Q: The target is a DsrE family protein from Listeria, with this sequence: MNILLHINDAERFPMLRSNIKNLTKAEFDGTITVVANGGAVKKYYEEDERKFLEAFAERVEFIACCNSLAANHLYAEDLPPMIEIVPNGILEVVERQAEGYGYIKV

The starting minibinder is: SAAQREATRMLEEALKKGELDLMSNLAEMMQKTAKRYGIPEDSKFGKVLQKGLEVLEAARKAAQ

Predicted starting complex, target first:
Amino acid sequence: MNILLHINDAERFPMLRSNIKNLTKAEFDGTITVVANGGAVKKYYEEDERKFLEAFAERVEFIACCNSLAANHLYAEDLPPMIEIVPNGILEVVERQAEGYGYIKV
Amino acid sequence: SAAQREATRMLEEALKKGELDLMSNLAEMMQKTAKRYGIPEDSKFGKVLQKGLEVLEAARKAAQ
């Protein structure tokens, strides 16, 4: 089973971290993919989130949307190396759902 | 792929509108994609990417 965690709001990042930790504690063996839109992409640049992102870089696919980065005046070239980039986060969500991913709004 | 086609379309549109931040982010993504999958420079993807990189370089120099 493949899970897509969709986060739009930076203030929801603590819940995202909890969701990921709980899934790994439950020994969920499917894929965990995060798509960040809106202001949530700012969290990828915050130093106090860096340890979490590094700790889960091999287990979780962290994705940022080019549109959301541009809207927040953030540059993809400055992203931590584990963050993947897609052109359109909404399109990515739709395509992953069509591939059978379970959708979870954070 | 659908993501590659969308990126190409979005960069073409950003080029027309002069949206430099979006152009920069798309070009960064597309460079990584081209390297990962060996996308030819003479493909539509590759040609649009090259055009974006040229415009971004010109804009960088103009700001100096």

A: All structures and binding effects discussed here are computed predictions rather than measurements.

Q: Binder N25, on helix 2, rests against target C66, L69 and A76 and hydrogen-bonds to the backbone of L74 and A76. So if I introduce N25->F, does predicted binding go down?

A: Yes, it drops. The ring spreads across target C66, L69, A70, L74, Y75, A76 and I85, but cannot make the backbone hydrogen bonds. Binder D21 also loses its contact with target A70 and its hydrogen bonds to H73 and Y75. The wider packing probably fails to pay for those polar links, and the starting design remains the incumbent, the best so far.

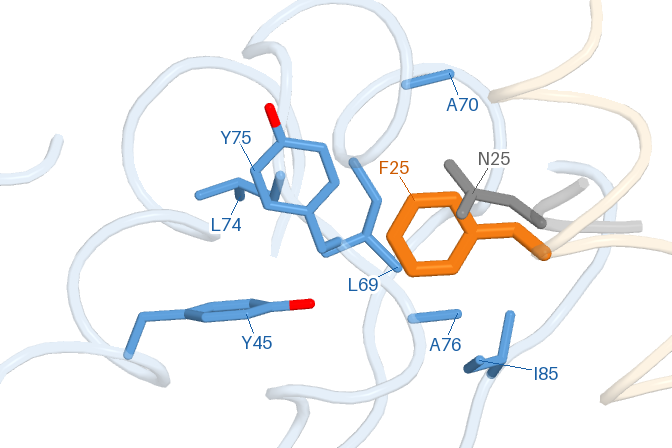
N25->F is shown with the old side chain in gray, the new one in orange, and target residues including L69, L74, Y75 and A76 in blue. In every panel, a dashed line is a polar contact in that particular model; the discussion ignores those that don't recur across predictions.

Q: Binder M29, also on helix 2, lies against target I85 and P87. Could you describe how the M29->P variant fares compared with the incumbent?

A: It is predicted to fare far worse, with no reliable placement on the target. Proline lacks methionine's reach and tends to disrupt a helix, and either effect could be responsible.

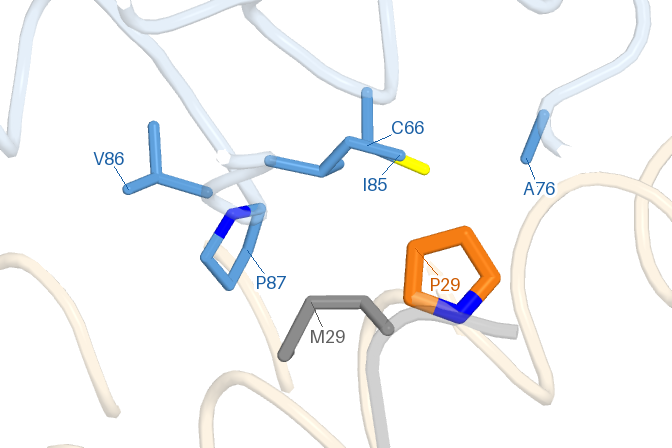
M29->P appears beside target C66, A76, I85, V86 and P87.

Q: Binder A7, on helix 1, touches target P87, while binder R36, on helix 2, forms a salt bridge with target E84. Suppose someone swaps in A7->W + R36->S. Would that be an upgrade for binding?

A: No, a large predicted downgrade, and no convincing complex emerges. Tryptophan may be too bulky for the space beside target P87, and serine cannot keep the salt bridge. Since the mutations come together, neither can be singled out.

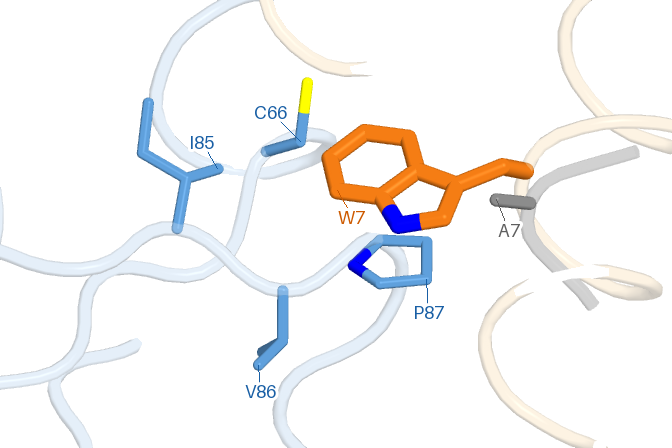
A7->W is drawn with target C66, I85, V86 and P87.

Q: Take that same alanine against target P87 and change it alone. Real talk, is A7->K bad news for binding?

A: Yes, predicted binding suffers badly. The binder has no dependable position from which to read contacts, but a long, charged side chain plausibly fits poorly where a methyl group meets a proline ring.

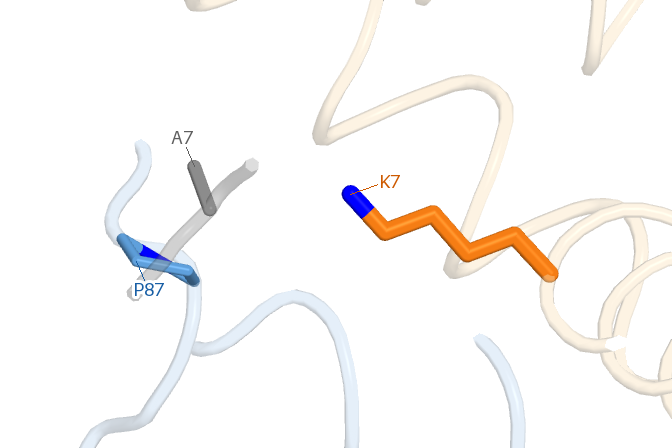
A7->K is shown near target P87, with the variant laid onto the earlier design's pose.

Q: Aspartate would put a shorter, oppositely charged side chain at that contact with target P87. Does A7->D bring about stronger binding than the incumbent's?

A: No, modelled binding weakens sharply, again without a trustworthy bound structure. With either charge faring so poorly, the likely preference here is for something small and nonpolar.

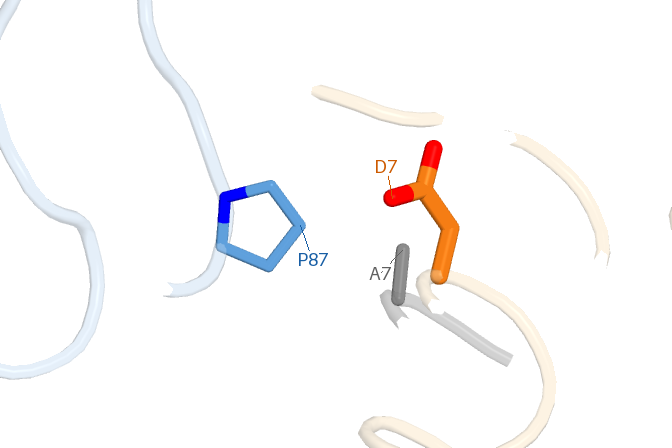
A7->D is pictured next to target P87.

Q: Back to binder N25, whose amide bonds to the backbone of target L74 and A76. How's binding affected by N25->L?

A: Very negatively, in the prediction, and the binder's placement becomes uncertain. Leucine is close to asparagine in size, but its side chain cannot hydrogen-bond. Together with the phenylalanine variant, this suggests that hydrophobic packing is no substitute for the amide.

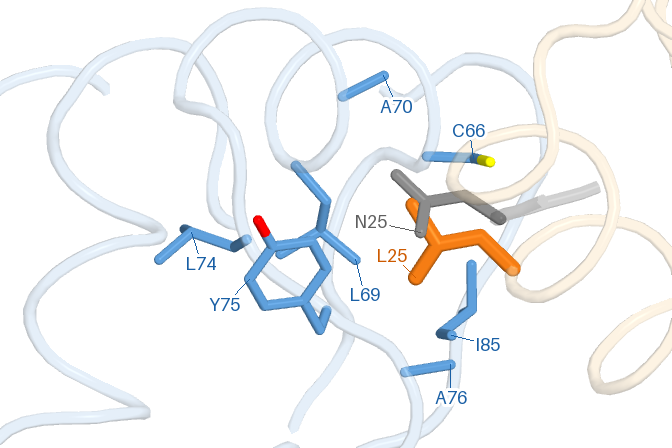
N25->L sits among target residues including C66, L69, L74 and A76.

Q: Binder M29 still meets target I85 and P87 in the incumbent. If I introduce M29->Q, does binding go down?

A: Yes, it is predicted to drop steeply, leaving no well-defined complex. Glutamine has roughly methionine's length, so its polar tip is the likely mismatch with this nonpolar patch. The starting design is still the incumbent.

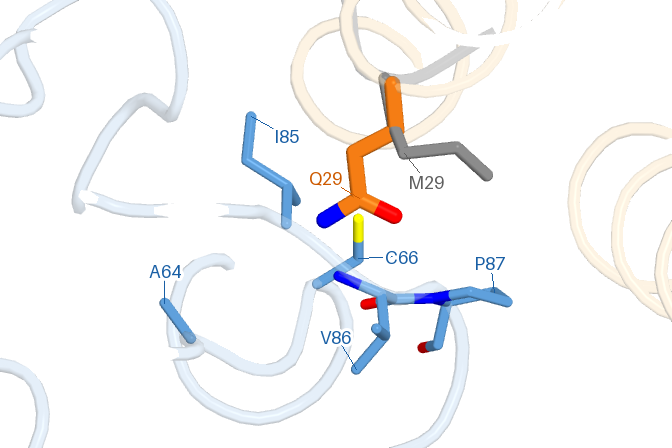
M29->Q is overlaid on the earlier design's pose, near target C66, I85, V86 and P87.

Q: Binder A3, on helix 1, only grazes target P87 and E95, while binder M29 leans on I85 and P87. Briefly, how does A3->S + M29->Y fare against the incumbent?

A: It fares far better in the prediction and becomes the incumbent, so both mutations carry forward. S3 settles against target P87, and Y29 covers target I85, V86 and P87. Elsewhere, binder M10 gains contact with target N67 and binder E28 with target I85, while binder L22 and L26 lose touch with target C66. A broad aromatic face may suit the stretch from I85 to P87, but no variant separates its contribution from the serine's.

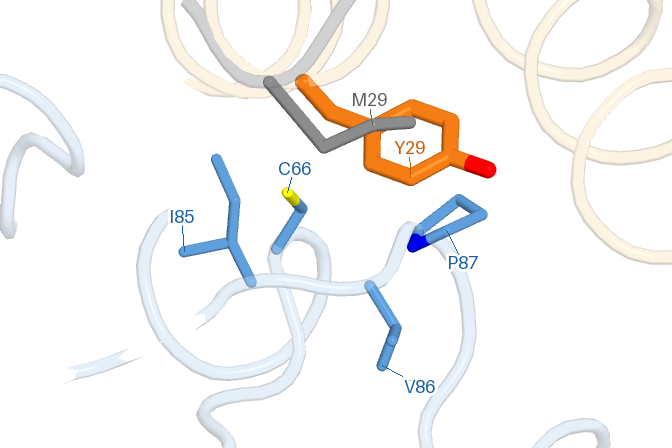
M29->Y is displayed with target C66, I85, V86 and P87.

Q: In this incumbent, binder A7 touches target P87, and binder L22, on helix 2, touches target A70. Would swapping in A7->E + L22->T be an upgrade?

A: No, a severe computed downgrade, with no credible bound arrangement. Glutamate fits the pattern of poorly tolerated replacements for A7. However, threonine is shorter than leucine and less comfortable in a helix, so it may share the blame.

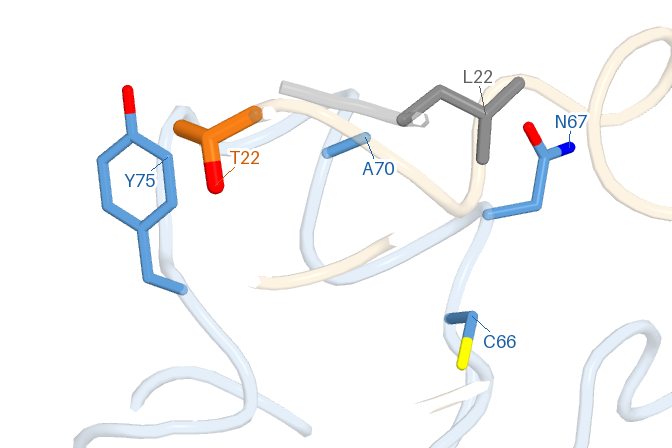
L22->T is superimposed on the earlier design's pose, beside target C66, N67, A70 and Y75.

Q: Binder Y29 lies across target I85, V86 and P87. Frankly, is Y29->T bad news?

A: Yes, expected binding suffers greatly, and the binder cannot be placed with confidence. S3 is still present, so it cannot make up for this change. Threonine is probably too short and polar: like the proline and glutamine variants, it points to a need for a large, mostly hydrophobic side chain at position 29.

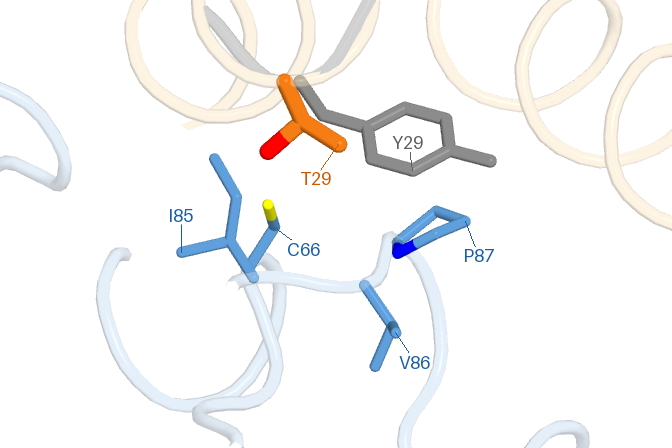
Y29->T is laid onto the earlier design's pose, with target C66, I85, V86 and P87.

Q: Binder N25 now nestles against target C66, Y75 and A76, still bonding to the backbone of L74 and A76. Does N25->Q bring about stronger binding?

A: No, predicted binding weakens. The binder shifts, and Q25 rests on target I85 without the backbone bonds. Binder S3 trades its contact with target P87 for a hydrogen bond to E95. Binder E6 leaves target L91, meets P87 and hydrogen-bonds to N67, while binder M10 loses N67. An amide alone is apparently not enough, and asparagine's shorter reach seems to matter too.

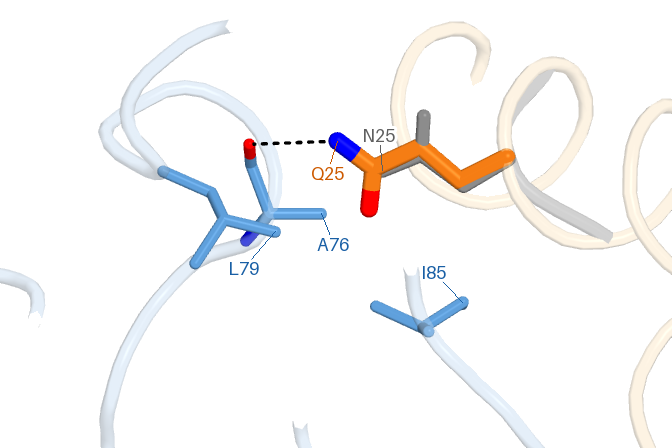
N25->Q is shown with target A76, L79 and I85, the old binder laid onto the new pose.

Q: Binder E28, on helix 2, contacts target A76, E77 and I85, with its negative charge close to that of E77. How's binding affected by E28->Q?

A: Negatively, according to the prediction. The like-charge pairing is gone, but Q28 keeps no stable contact with the target and the binder moves. Binder S3 again exchanges target P87 for a hydrogen bond to E95. Binder E6 gives up target L91 and its hydrogen bond to N88, instead touching P87 and bonding to N67. The lost packing may outweigh any relief from repulsion, and the incumbent stands.

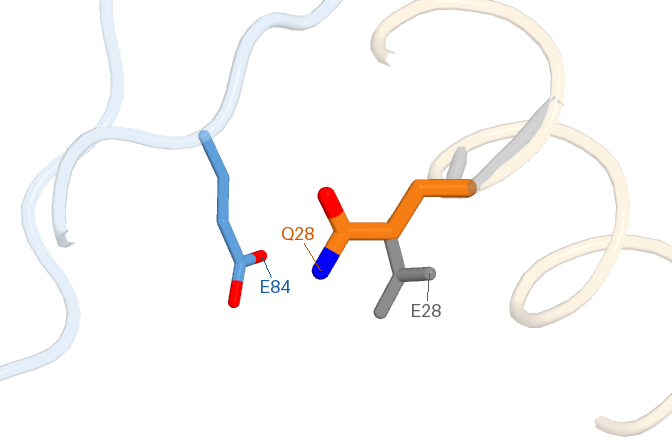
E28->Q appears with target E84, the old binder superimposed on the new pose.

Q: That leaves binder E28 against target A76, E77 and I85. So if I introduce E28->F, does binding go down?

A: No, predicted binding goes up, and F28 joins S3 and Y29 in the new incumbent. The ring keeps contact with target A76, E77 and I85, and binder E6 gains packing against target N88. Glutamine removes the charge too, so the benefit probably comes from removing it while also covering this patch with a nonpolar surface.

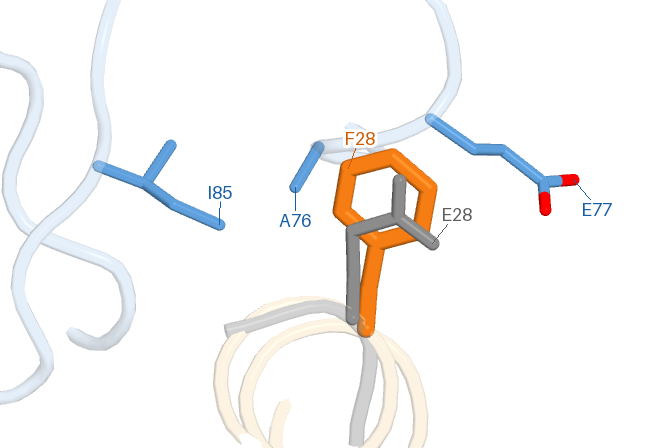
E28->F is drawn alongside target A76, E77 and I85.

Q: Binder A2, at the start of helix 1, only brushes target L91 and E95. How does A2->P compare with the incumbent?

A: It is predicted to fare about equally and is not kept. P2 touches target E95 to no evident benefit. Proline is usually tolerated at the start of a helix, which may be why it costs so little here compared with position 29.

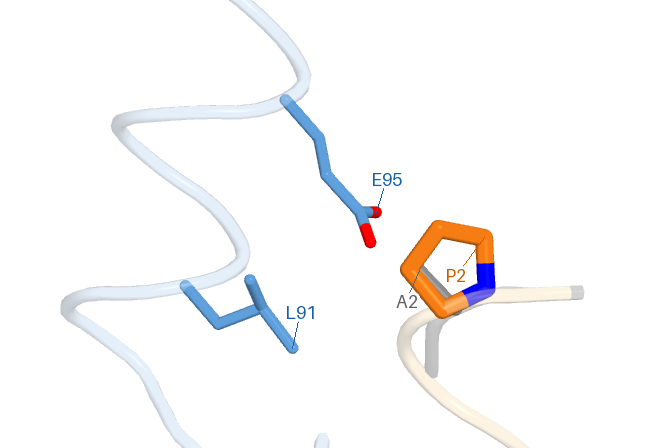
A2->P is seen with target L91 and E95.

Q: Suppose someone swaps in A2->H at that same glancing contact with target L91 and E95. Would that be an upgrade?

A: No, more of a wash in the prediction, so A2 stays. H2 lies against target L91 and E95 and hydrogen-bonds to E95. These added contacts do not explain the flat result, though a bond at an interface's edge may gain little over bonding to water.

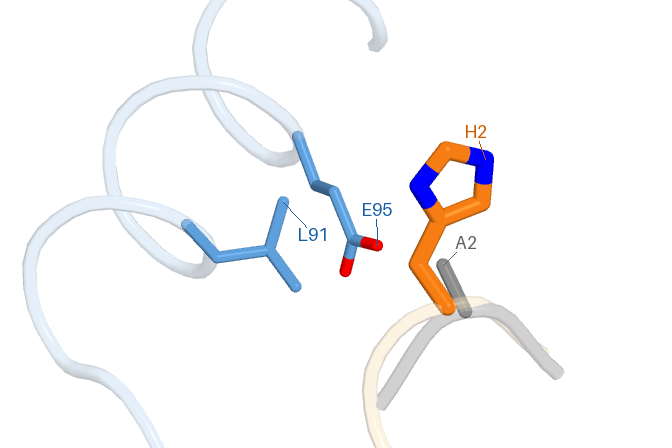
A2->H is pictured beside target L91 and E95.

Q: Binder D21, on helix 2, touches target A70 and Y75 and hydrogen-bonds to H73 and Y75. Real talk, is D21->I bad news for binding?

A: No, good news: predicted binding rises, and this variant becomes the incumbent. I21 fits against target A70, H73 and Y75, although the hydrogen bonds go and binder L22 loses contact with target N67. The methyl group and aromatic rings of this patch plausibly suit a hydrophobic partner better than a charge that must shed water to approach them.

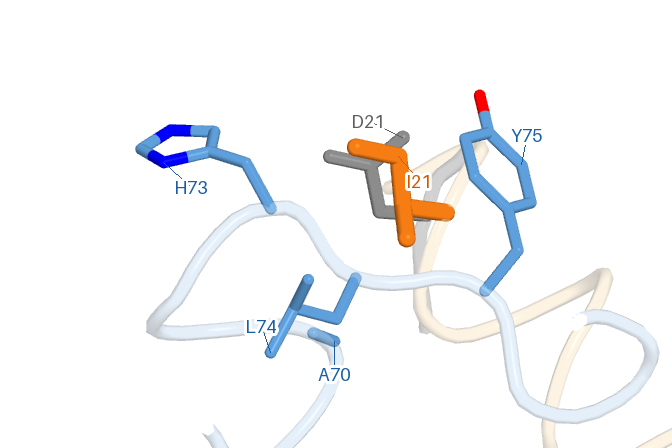
D21->I is shown among target A70, H73, L74 and Y75.

Q: Which design comes out best overall?

A: The one carrying A3->S + D21->I + E28->F + M29->Y, which has a confidently modelled interface and is predicted to bind far better than the start. Its sequence is: SASQREATRMLEEALKKGELILMSNLAFYMQKTAKRYGIPEDSKFGKVLQKGLEVLEAARKAAQ

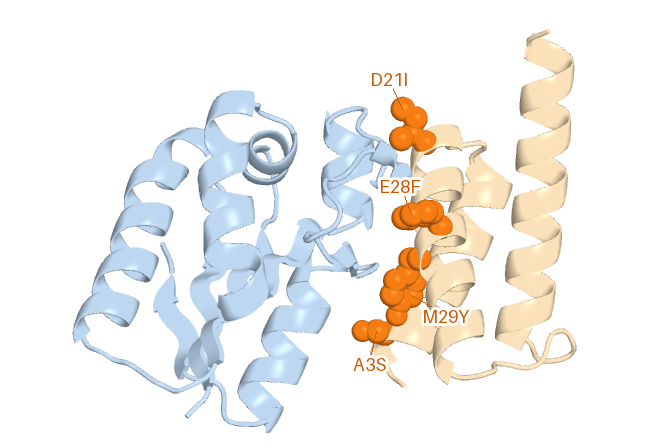
The whole final complex is shown with the target in pale blue, the binder in pale orange, and the side chains that differ from the start as orange spheres.

Q: What does this target want from a binder?

A: The predictions favor a largely hydrophobic face on helix 2, built around a precise polar anchor. That anchor is binder N25, bonded to the backbone of target L74 and A76. Around it, they favor a branched hydrophobic residue at position 21 against target A70, H73 and Y75, an aromatic ring at 28 over A76, E77 and I85, and a large side chain such as tyrosine at 29 across I85, V86 and P87. Binder S3, A7, M10 and L26 also gather around target P87, with position 7 best left as alanine, while binder E6 hydrogen-bonds to target N88.

They disfavor charge, and possibly bulk, at binder position 7, a longer amide or a hydrophobic residue at 25, glutamine at 28, and proline, glutamine or threonine at 29. Extra contacts at position 2 bring no clear predicted gain. Hydrogen bonds are best judged by site: those at 21 can be traded for hydrophobic packing, while those from 25 to the target's backbone appear worth keeping.